# Reading an antibody interface on a DUF2845 protein

The surface in front of us is a patch of beta strands, with nonpolar side chains among charged ones and loops at its edges. It belongs to a DUF2845 domain-containing protein from Aliiglaciecola, and an antibody Fv covers it. Every structure and binding outcome here comes from computation, not measurement.

The target sequence: MVFNFKRKCILGLCLIFSAGSAYADSMRCGSKLIKTGDSTIDVLLKCGDPNYKEDLSKHQKKHTRVNVERHLYKREKGQLQKILVFHDGVLVEIQNGPRN

The starting Fv: VH: QVQLVQSGAEVKKPGSSVKVSCKASGGDFRIDTISWVRQAPGQGLEWMGSILPVFDMPNYAQKFQGRVTITADESTSTAYMELSSLRSEDTAVYYCARGITASGDHWGQGTLVTVSS VL: DIQMTQSPSSVSASVGDRVTITCRASQGTSISVNWYQQKPGKAPKLLIYAAFFLQSGVPSRFSGSGSGTDFTLTISSLQPEDFATYYCQQLSSGRTFGQGTKVEIK

A model of the two together, with the target as the first chain:
């Protein structure tokens, strides 16, 4: 009865690959992972320059006193583009854009 | 000043569809995320989906995938949420919310949708 | 989707009390958690975003902390206008809300 041990190994392997279901709040650049909480400098060092930056501080209400930037990473062809929103140099949100 | 004004209350029969509008004024509609959140009577909040108008690309909660359509019309600064195949458990207040992130720092007044036979 | 378990379901408290509300995520969410206040018949109001950023116009008695799976909203000194229902929301996968915590007069 060797199937029980092999089935557990197969299930363990499936569980390991299922852990790859990390979604919209991350971006991978080579071996490096971007998560909310990373600084603007962290993202620059891990992923390089974005394709486009917006300074959205001017578009906020007068009583909002947070520096706001939105960065676009187009990624490779066929991948979802990534939109990163920074408040006071902290990554607060990662959104998916259109497929590149 | 930023405002969100939603369409009025609706009464619908099971199996029909409803389309709720959310008209934005102030700010820049094109770059704000518009989110839709509902609340059944006496219940908690439930996220349905969102759209960023400049990309015209909605994101839907898995529960509503296939039944919900979220759209935005930049020329009128209006977002829409359409829910099809209505059931009695879809009776809720439907809110739109807006912000640079999907967090929503401005909310509409809510639209009561009642589904009854 | 990540599920958010909020506790307690309700809090009976007096003006001036320190109130602590917690949410636990079924999986890690980094700092992608918001807190909302809702009064009866009103739309929710954003209090805290990205776990600890205070929304503009929200009093400094509100604070948020945590990362990963365990998150806390604290009201340092409860005021009469703070009696409401509070919700957490994760924004990492599925954007799900906790079930709510009602803060009511003792």

Numbering runs sequentially along each chain. H: and L: mark the binder's heavy and light chains, and residues without a prefix belong to the target.

At the outset, H:F55 rests on L72, I83 and P98, while H:I100 covers L56 and V68. L:A50 and L:F53 meet V92, CDR-L1 holds T36, and L:R95 pairs with E93. This design is our current lead.

## 1. H:M57→N

Carrying H:M57→N, the binder is predicted to hold the target more strongly than the current lead does. The methionine in CDR-H2 only grazes G97 and P98. Asparagine packs against both and hydrogen-bonds to the G97 backbone, while nearby H:N59 gains a bond to the N96 backbone. Exposed backbone seems to suit a short amide. We keep this mutation.

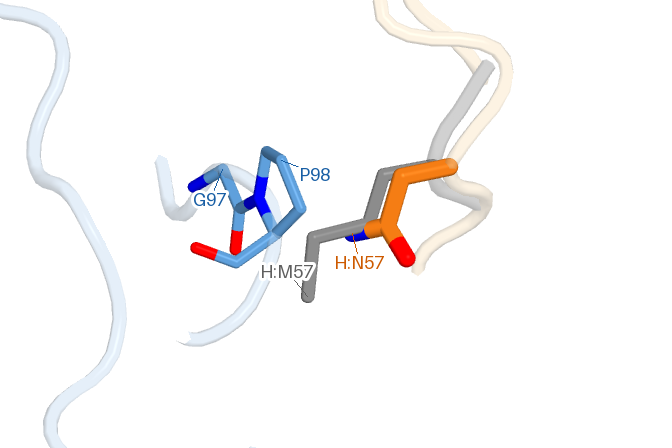
H:M57→N beside G97 and P98, with the old binder overlaid on the new pose, the old side chain gray, the new one orange and target residues blue. Only one of the repeated predictions is pictured each time, with dashes for its possible hydrogen bonds; the text goes by what most predictions agree on, which may be fewer bonds.

## 2. L:S32→M

Predicted engagement of the target falls sharply with L:S32→M. This CDR-L1 serine hydrogen-bonds to T36 through both side chain and backbone. Methionine removes the hydroxyl and adds bulk, and either could matter, but the mutant has no reliable pose to inspect.

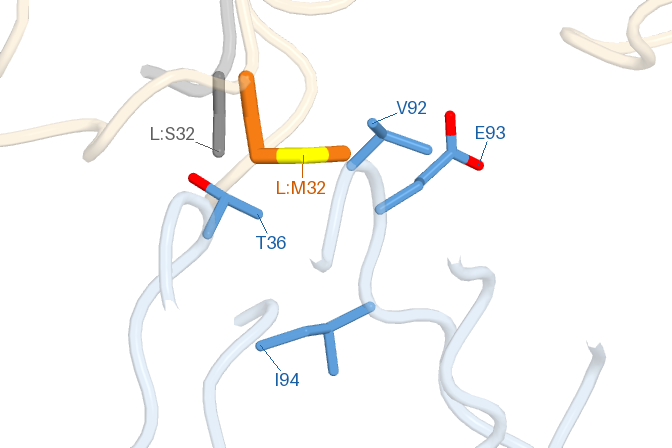
L:S32→M overlaid on the earlier pose, near T36, V92, E93 and I94.

## 3. H:V54→I

Applied to this binder, H:V54→I is predicted to be about neutral. Neither side chain at this CDR-H2 position keeps contact with the target, so the extra carbon presumably has nothing to cover. The valine stays.

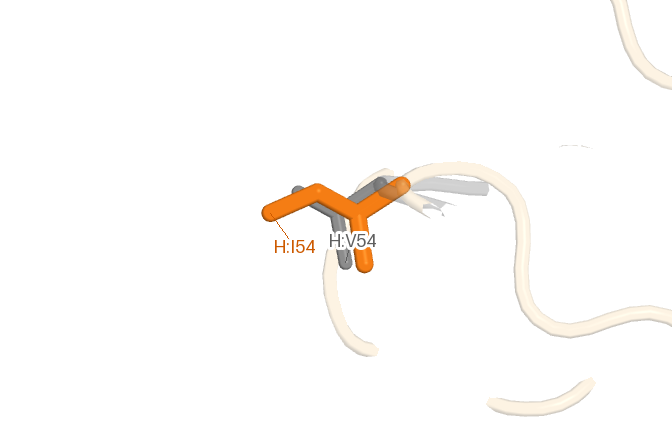
H:V54→I, with no target residue close enough to draw.

## 4. L:Q55→E

L:Q55→E: little change in predicted binding. Glutamine in CDR-L2 has no steady partner on the target, and the new negative charge finds none either. The current lead stands.

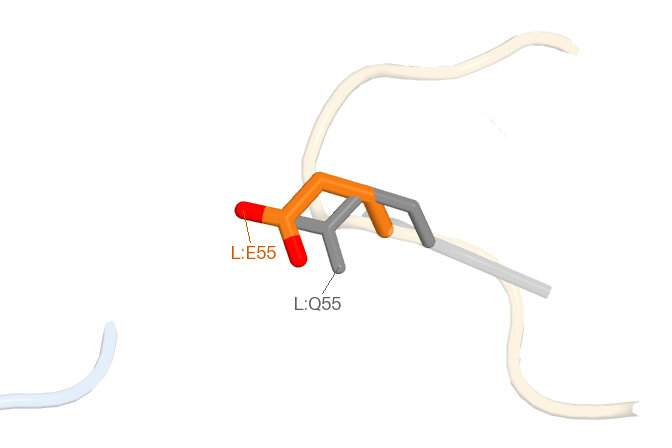
L:Q55→E, with no target residue in drawing range.

## 5. L:I31→S

L:I31→S is likely a setback. The CDR-L1 isoleucine packs against T36 and G37, and its backbone bonds to T36. Serine merely brushes V90, and the pose shifts. New hydrogen bonds form elsewhere, but L:Y49 loses its bond to H87 and L:F53 leaves V90. The branched side chain probably helps seat the light chain, and we retain it.

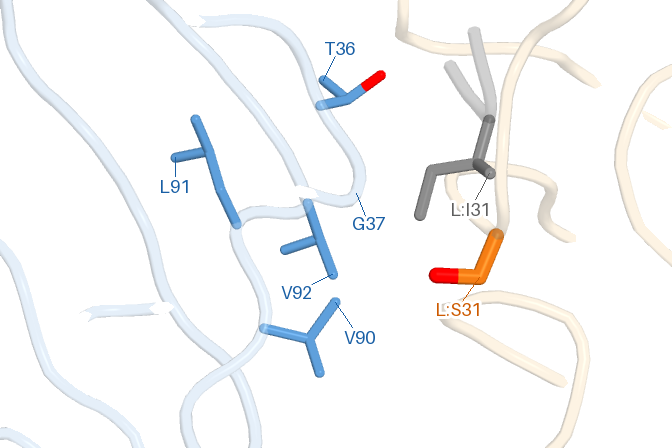
L:I31→S with T36, G37, V90, L91 and V92.

## 6. H:I31→T + L:S30→M + L:R95→K

The H:I31→T + L:S30→M + L:R95→K mutant is predicted to associate far less readily than the current lead. In CDR-H1, threonine keeps the backbone bond to R70 but gives up isoleucine's packing on H59. L:M30 settles against K35, which serine only skims.

In CDR-L3, lysine retains neither of arginine's salt bridges, to D25 and E93, so charge alone may not be enough there. The pose shifts, and we cannot divide the blame among these mutations.

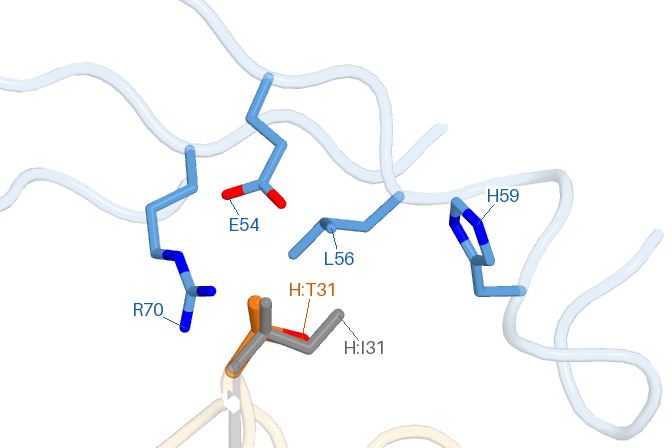
H:I31→T with E54, L56, H59 and R70.

## 7. L:L91→S

Carrying L:L91→S, the binder forms a stronger predicted interaction than the current lead. The CDR-L3 leucine lies at the fringe of D25 and E93, and serine just grazes D25. A small polar residue may suit these acidic neighbors better. Still, the contacts don't explain the gain, and L:R95 even loses its bridge to D25. This mutant becomes the current lead.

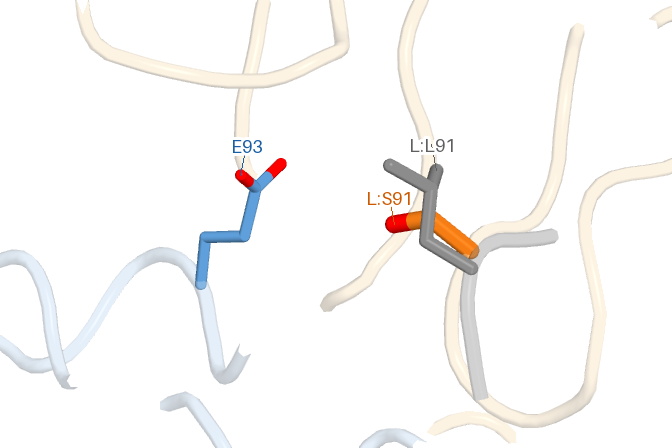
L:L91→S near E93.

## 8. H:F55→S + L:S32→F + L:Y49→H

With H:F55→S + L:S32→F + L:Y49→H, predicted engagement drops steeply. We remove the ring covering L72, I83 and P98, replace a hydroxyl bonded to T36, and alter the framework tyrosine that packs against and bonds to H87. No dependable pose emerges, so we cannot single out a cause.

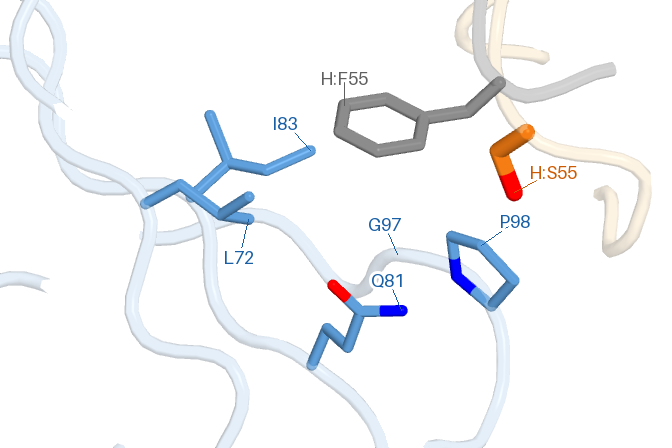
H:F55→S overlaid on the earlier pose, with L72, Q81, I83, G97 and P98.

## 9. H:P53→L + L:T29→I + L:Q55→E

Together, H:P53→L + L:T29→I + L:Q55→E are predicted to benefit binding. H:53 in CDR-H2 has no steady contact before or after, and L:29 in CDR-L1 still only brushes T36. L:E55, however, now forms a salt bridge with K62. Elsewhere, H:D32 pairs with K61 and H:L52 packs against I83, although H:R98 also brings a like charge near K61.

Recall that L:Q55→E alone was neutral in an earlier background. The mutations may cooperate by adjusting the loops, but none can claim the credit. All three go into the current lead.

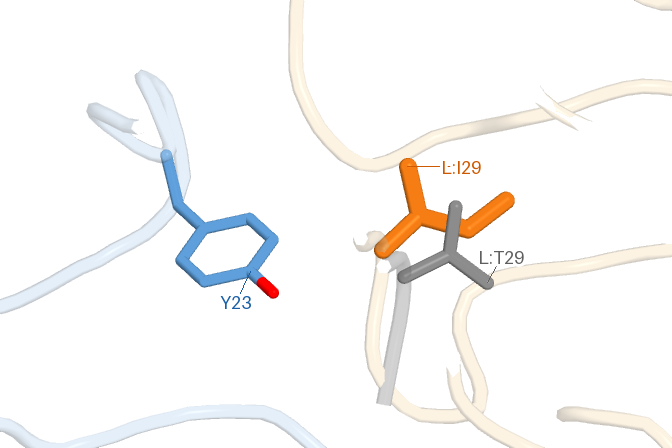
L:T29→I near Y23.

## 10. L:S30→M

L:S30→M: a worse binder, by prediction. Serine at this CDR-L1 position lightly touches K35 and T36. Methionine again packs against K35, but L:Y49 loses its packing on V92. A gain at the edge may be disturbing the fit on the strands, and we keep the serine.

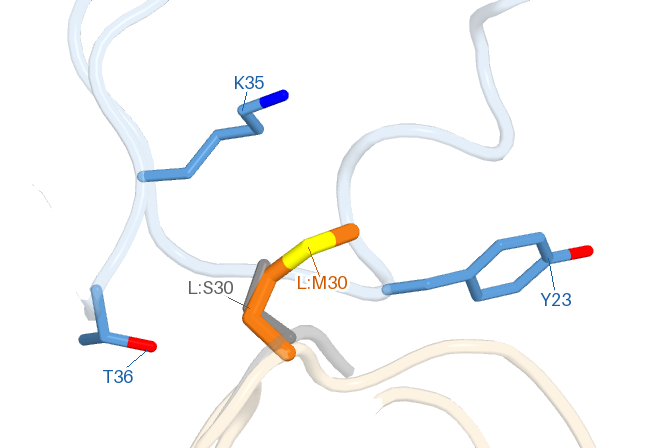
L:S30→M with Y23, K35 and T36.

## 11. H:V54→I

In this background, H:V54→I is likely a wash. Valine now grazes R70, and isoleucine grazes both E54 and R70. Such glancing contact with charged residues probably offers a nonpolar side chain little. The current lead is unchanged.

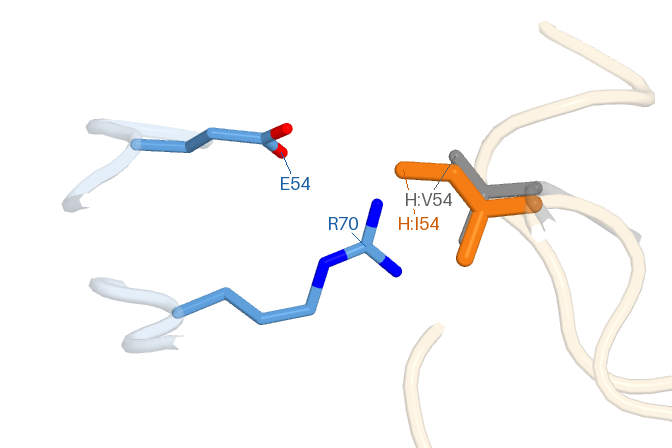
H:V54→I with E54 and R70.

## 12. L:Y49→F + L:F53→P + L:R95→Q

The L:Y49→F + L:F53→P + L:R95→Q mutant is expected to associate much less readily than the current lead. It lacks the hydroxyl that can bond to H87, the CDR-L2 ring over V90 and V92, and the charge that pairs with E93. Any of these could matter, and no trustworthy pose remains to guide us.

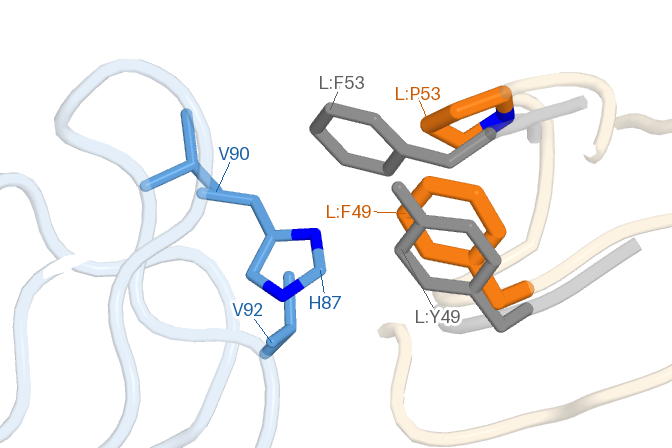
L:Y49→F + L:F53→P overlaid on the earlier pose, with H87, V90 and V92.

## 13. H:T33→L

Carrying H:T33→L, the binder has a far weaker predicted hold on the target. The CDR-H1 threonine hydrogen-bonds to Q95, whereas leucine makes no lasting contact. The pose shifts, H:D32 trades K61 for R70, and H:I31 moves from H59 to E54. That small hydroxyl appears to help position the loop, so threonine stays.

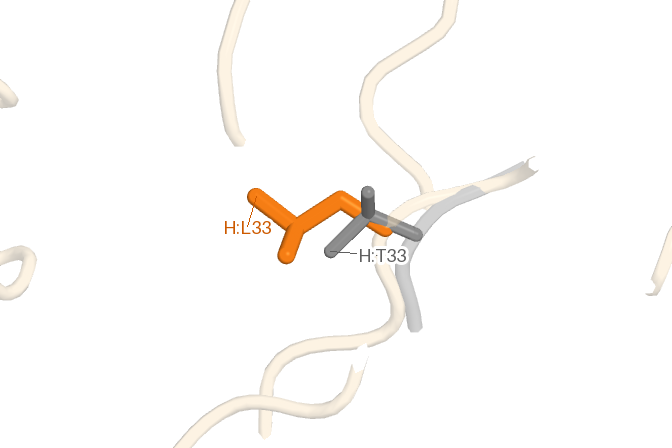
H:T33→L, with the old binder overlaid on the new pose and no target residue close enough to draw.

## 14. L:R95→Y

Predicted engagement wanes dramatically with L:R95→Y. Tyrosine cannot replace the salt bridge to E93. It only brushes I83 and Q95, and the binder adopts a different pose. Here the position is tested alone, and the result suggests that arginine anchors this arrangement. We keep it.

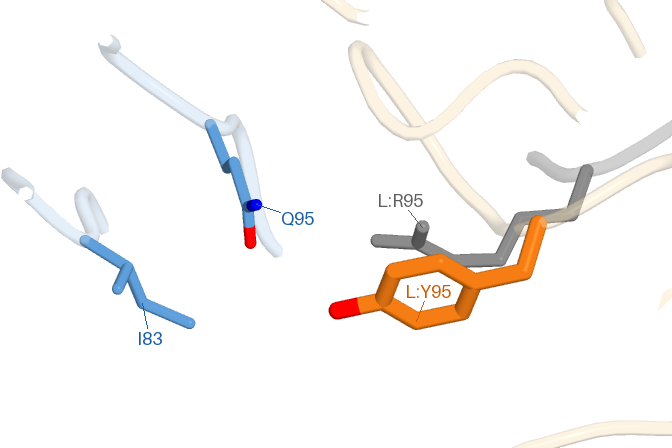
L:R95→Y near I83 and Q95, with the old binder overlaid on the new pose.

## 15. H:D105→G + L:G28→Q + L:S32→P

Applied together, H:D105→G + L:G28→Q + L:S32→P are predicted to be highly detrimental. The CDR-H3 aspartate's light contact with K61 and K62 disappears, as does the CDR-L1 glycine's with Y23. Proline loses serine's bond to T36. L:S30 picks up a bond to the T36 backbone, but H:D32 and H:V2 let go of K61. The causes are entangled, though every mutant replacing L:S32 has fared badly.

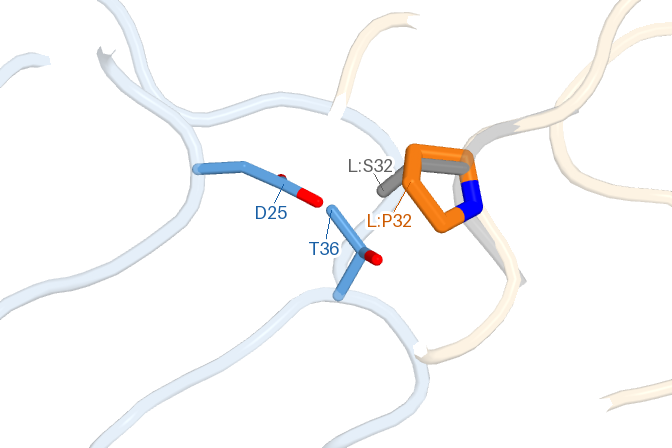
L:S32→P near D25 and T36, with the old binder overlaid on the new pose.

## What this target wants

The best design is mutant 9, carrying H:P53→L + H:M57→N + L:T29→I + L:Q55→E + L:L91→S. It is predicted to bind far better than the start, with moderate confidence in the modelled interface.

Its sequence: VH: QVQLVQSGAEVKKPGSSVKVSCKASGGDFRIDTISWVRQAPGQGLEWMGSILLVFDNPNYAQKFQGRVTITADESTSTAYMELSSLRSEDTAVYYCARGITASGDHWGQGTLVTVSS VL: DIQMTQSPSSVSASVGDRVTITCRASQGISISVNWYQQKPGKAPKLLIYAAFFLESGVPSRFSGSGSGTDFTLTISSLQPEDFATYYCQQSSSGRTFGQGTKVEIK

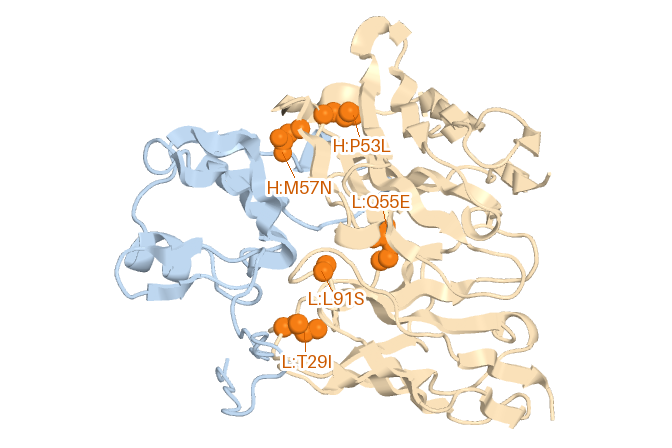
The final complex, with the target pale blue, the binder pale orange and side chains that differ from the start as orange spheres.

The predictions favor nonpolar cover on the strands: H:F55 over L72, I83 and P98, H:I100 over L56, V68 and V85, and L:Y49 and L:F53 around H87, V90 and V92. That preference rests on contacts and combined mutants, since none of these positions is tested alone.

Single mutations give firmer support to arginine at L:95 facing E93, a branched nonpolar residue at L:31 against T36 and G37, and small hydrogen-bonding side chains at L:32, H:33 and H:57, meeting T36, Q95 and the backbone around N96 and G97. Serine is preferred to leucine at L:91. Acidic partners for K61 and K62 accompany the best design, though their own contribution is unproven.

The predictions argue against adding bulk at L:30 or L:32, trading the H:33 hydroxyl for leucine, or giving up the arginine at L:95.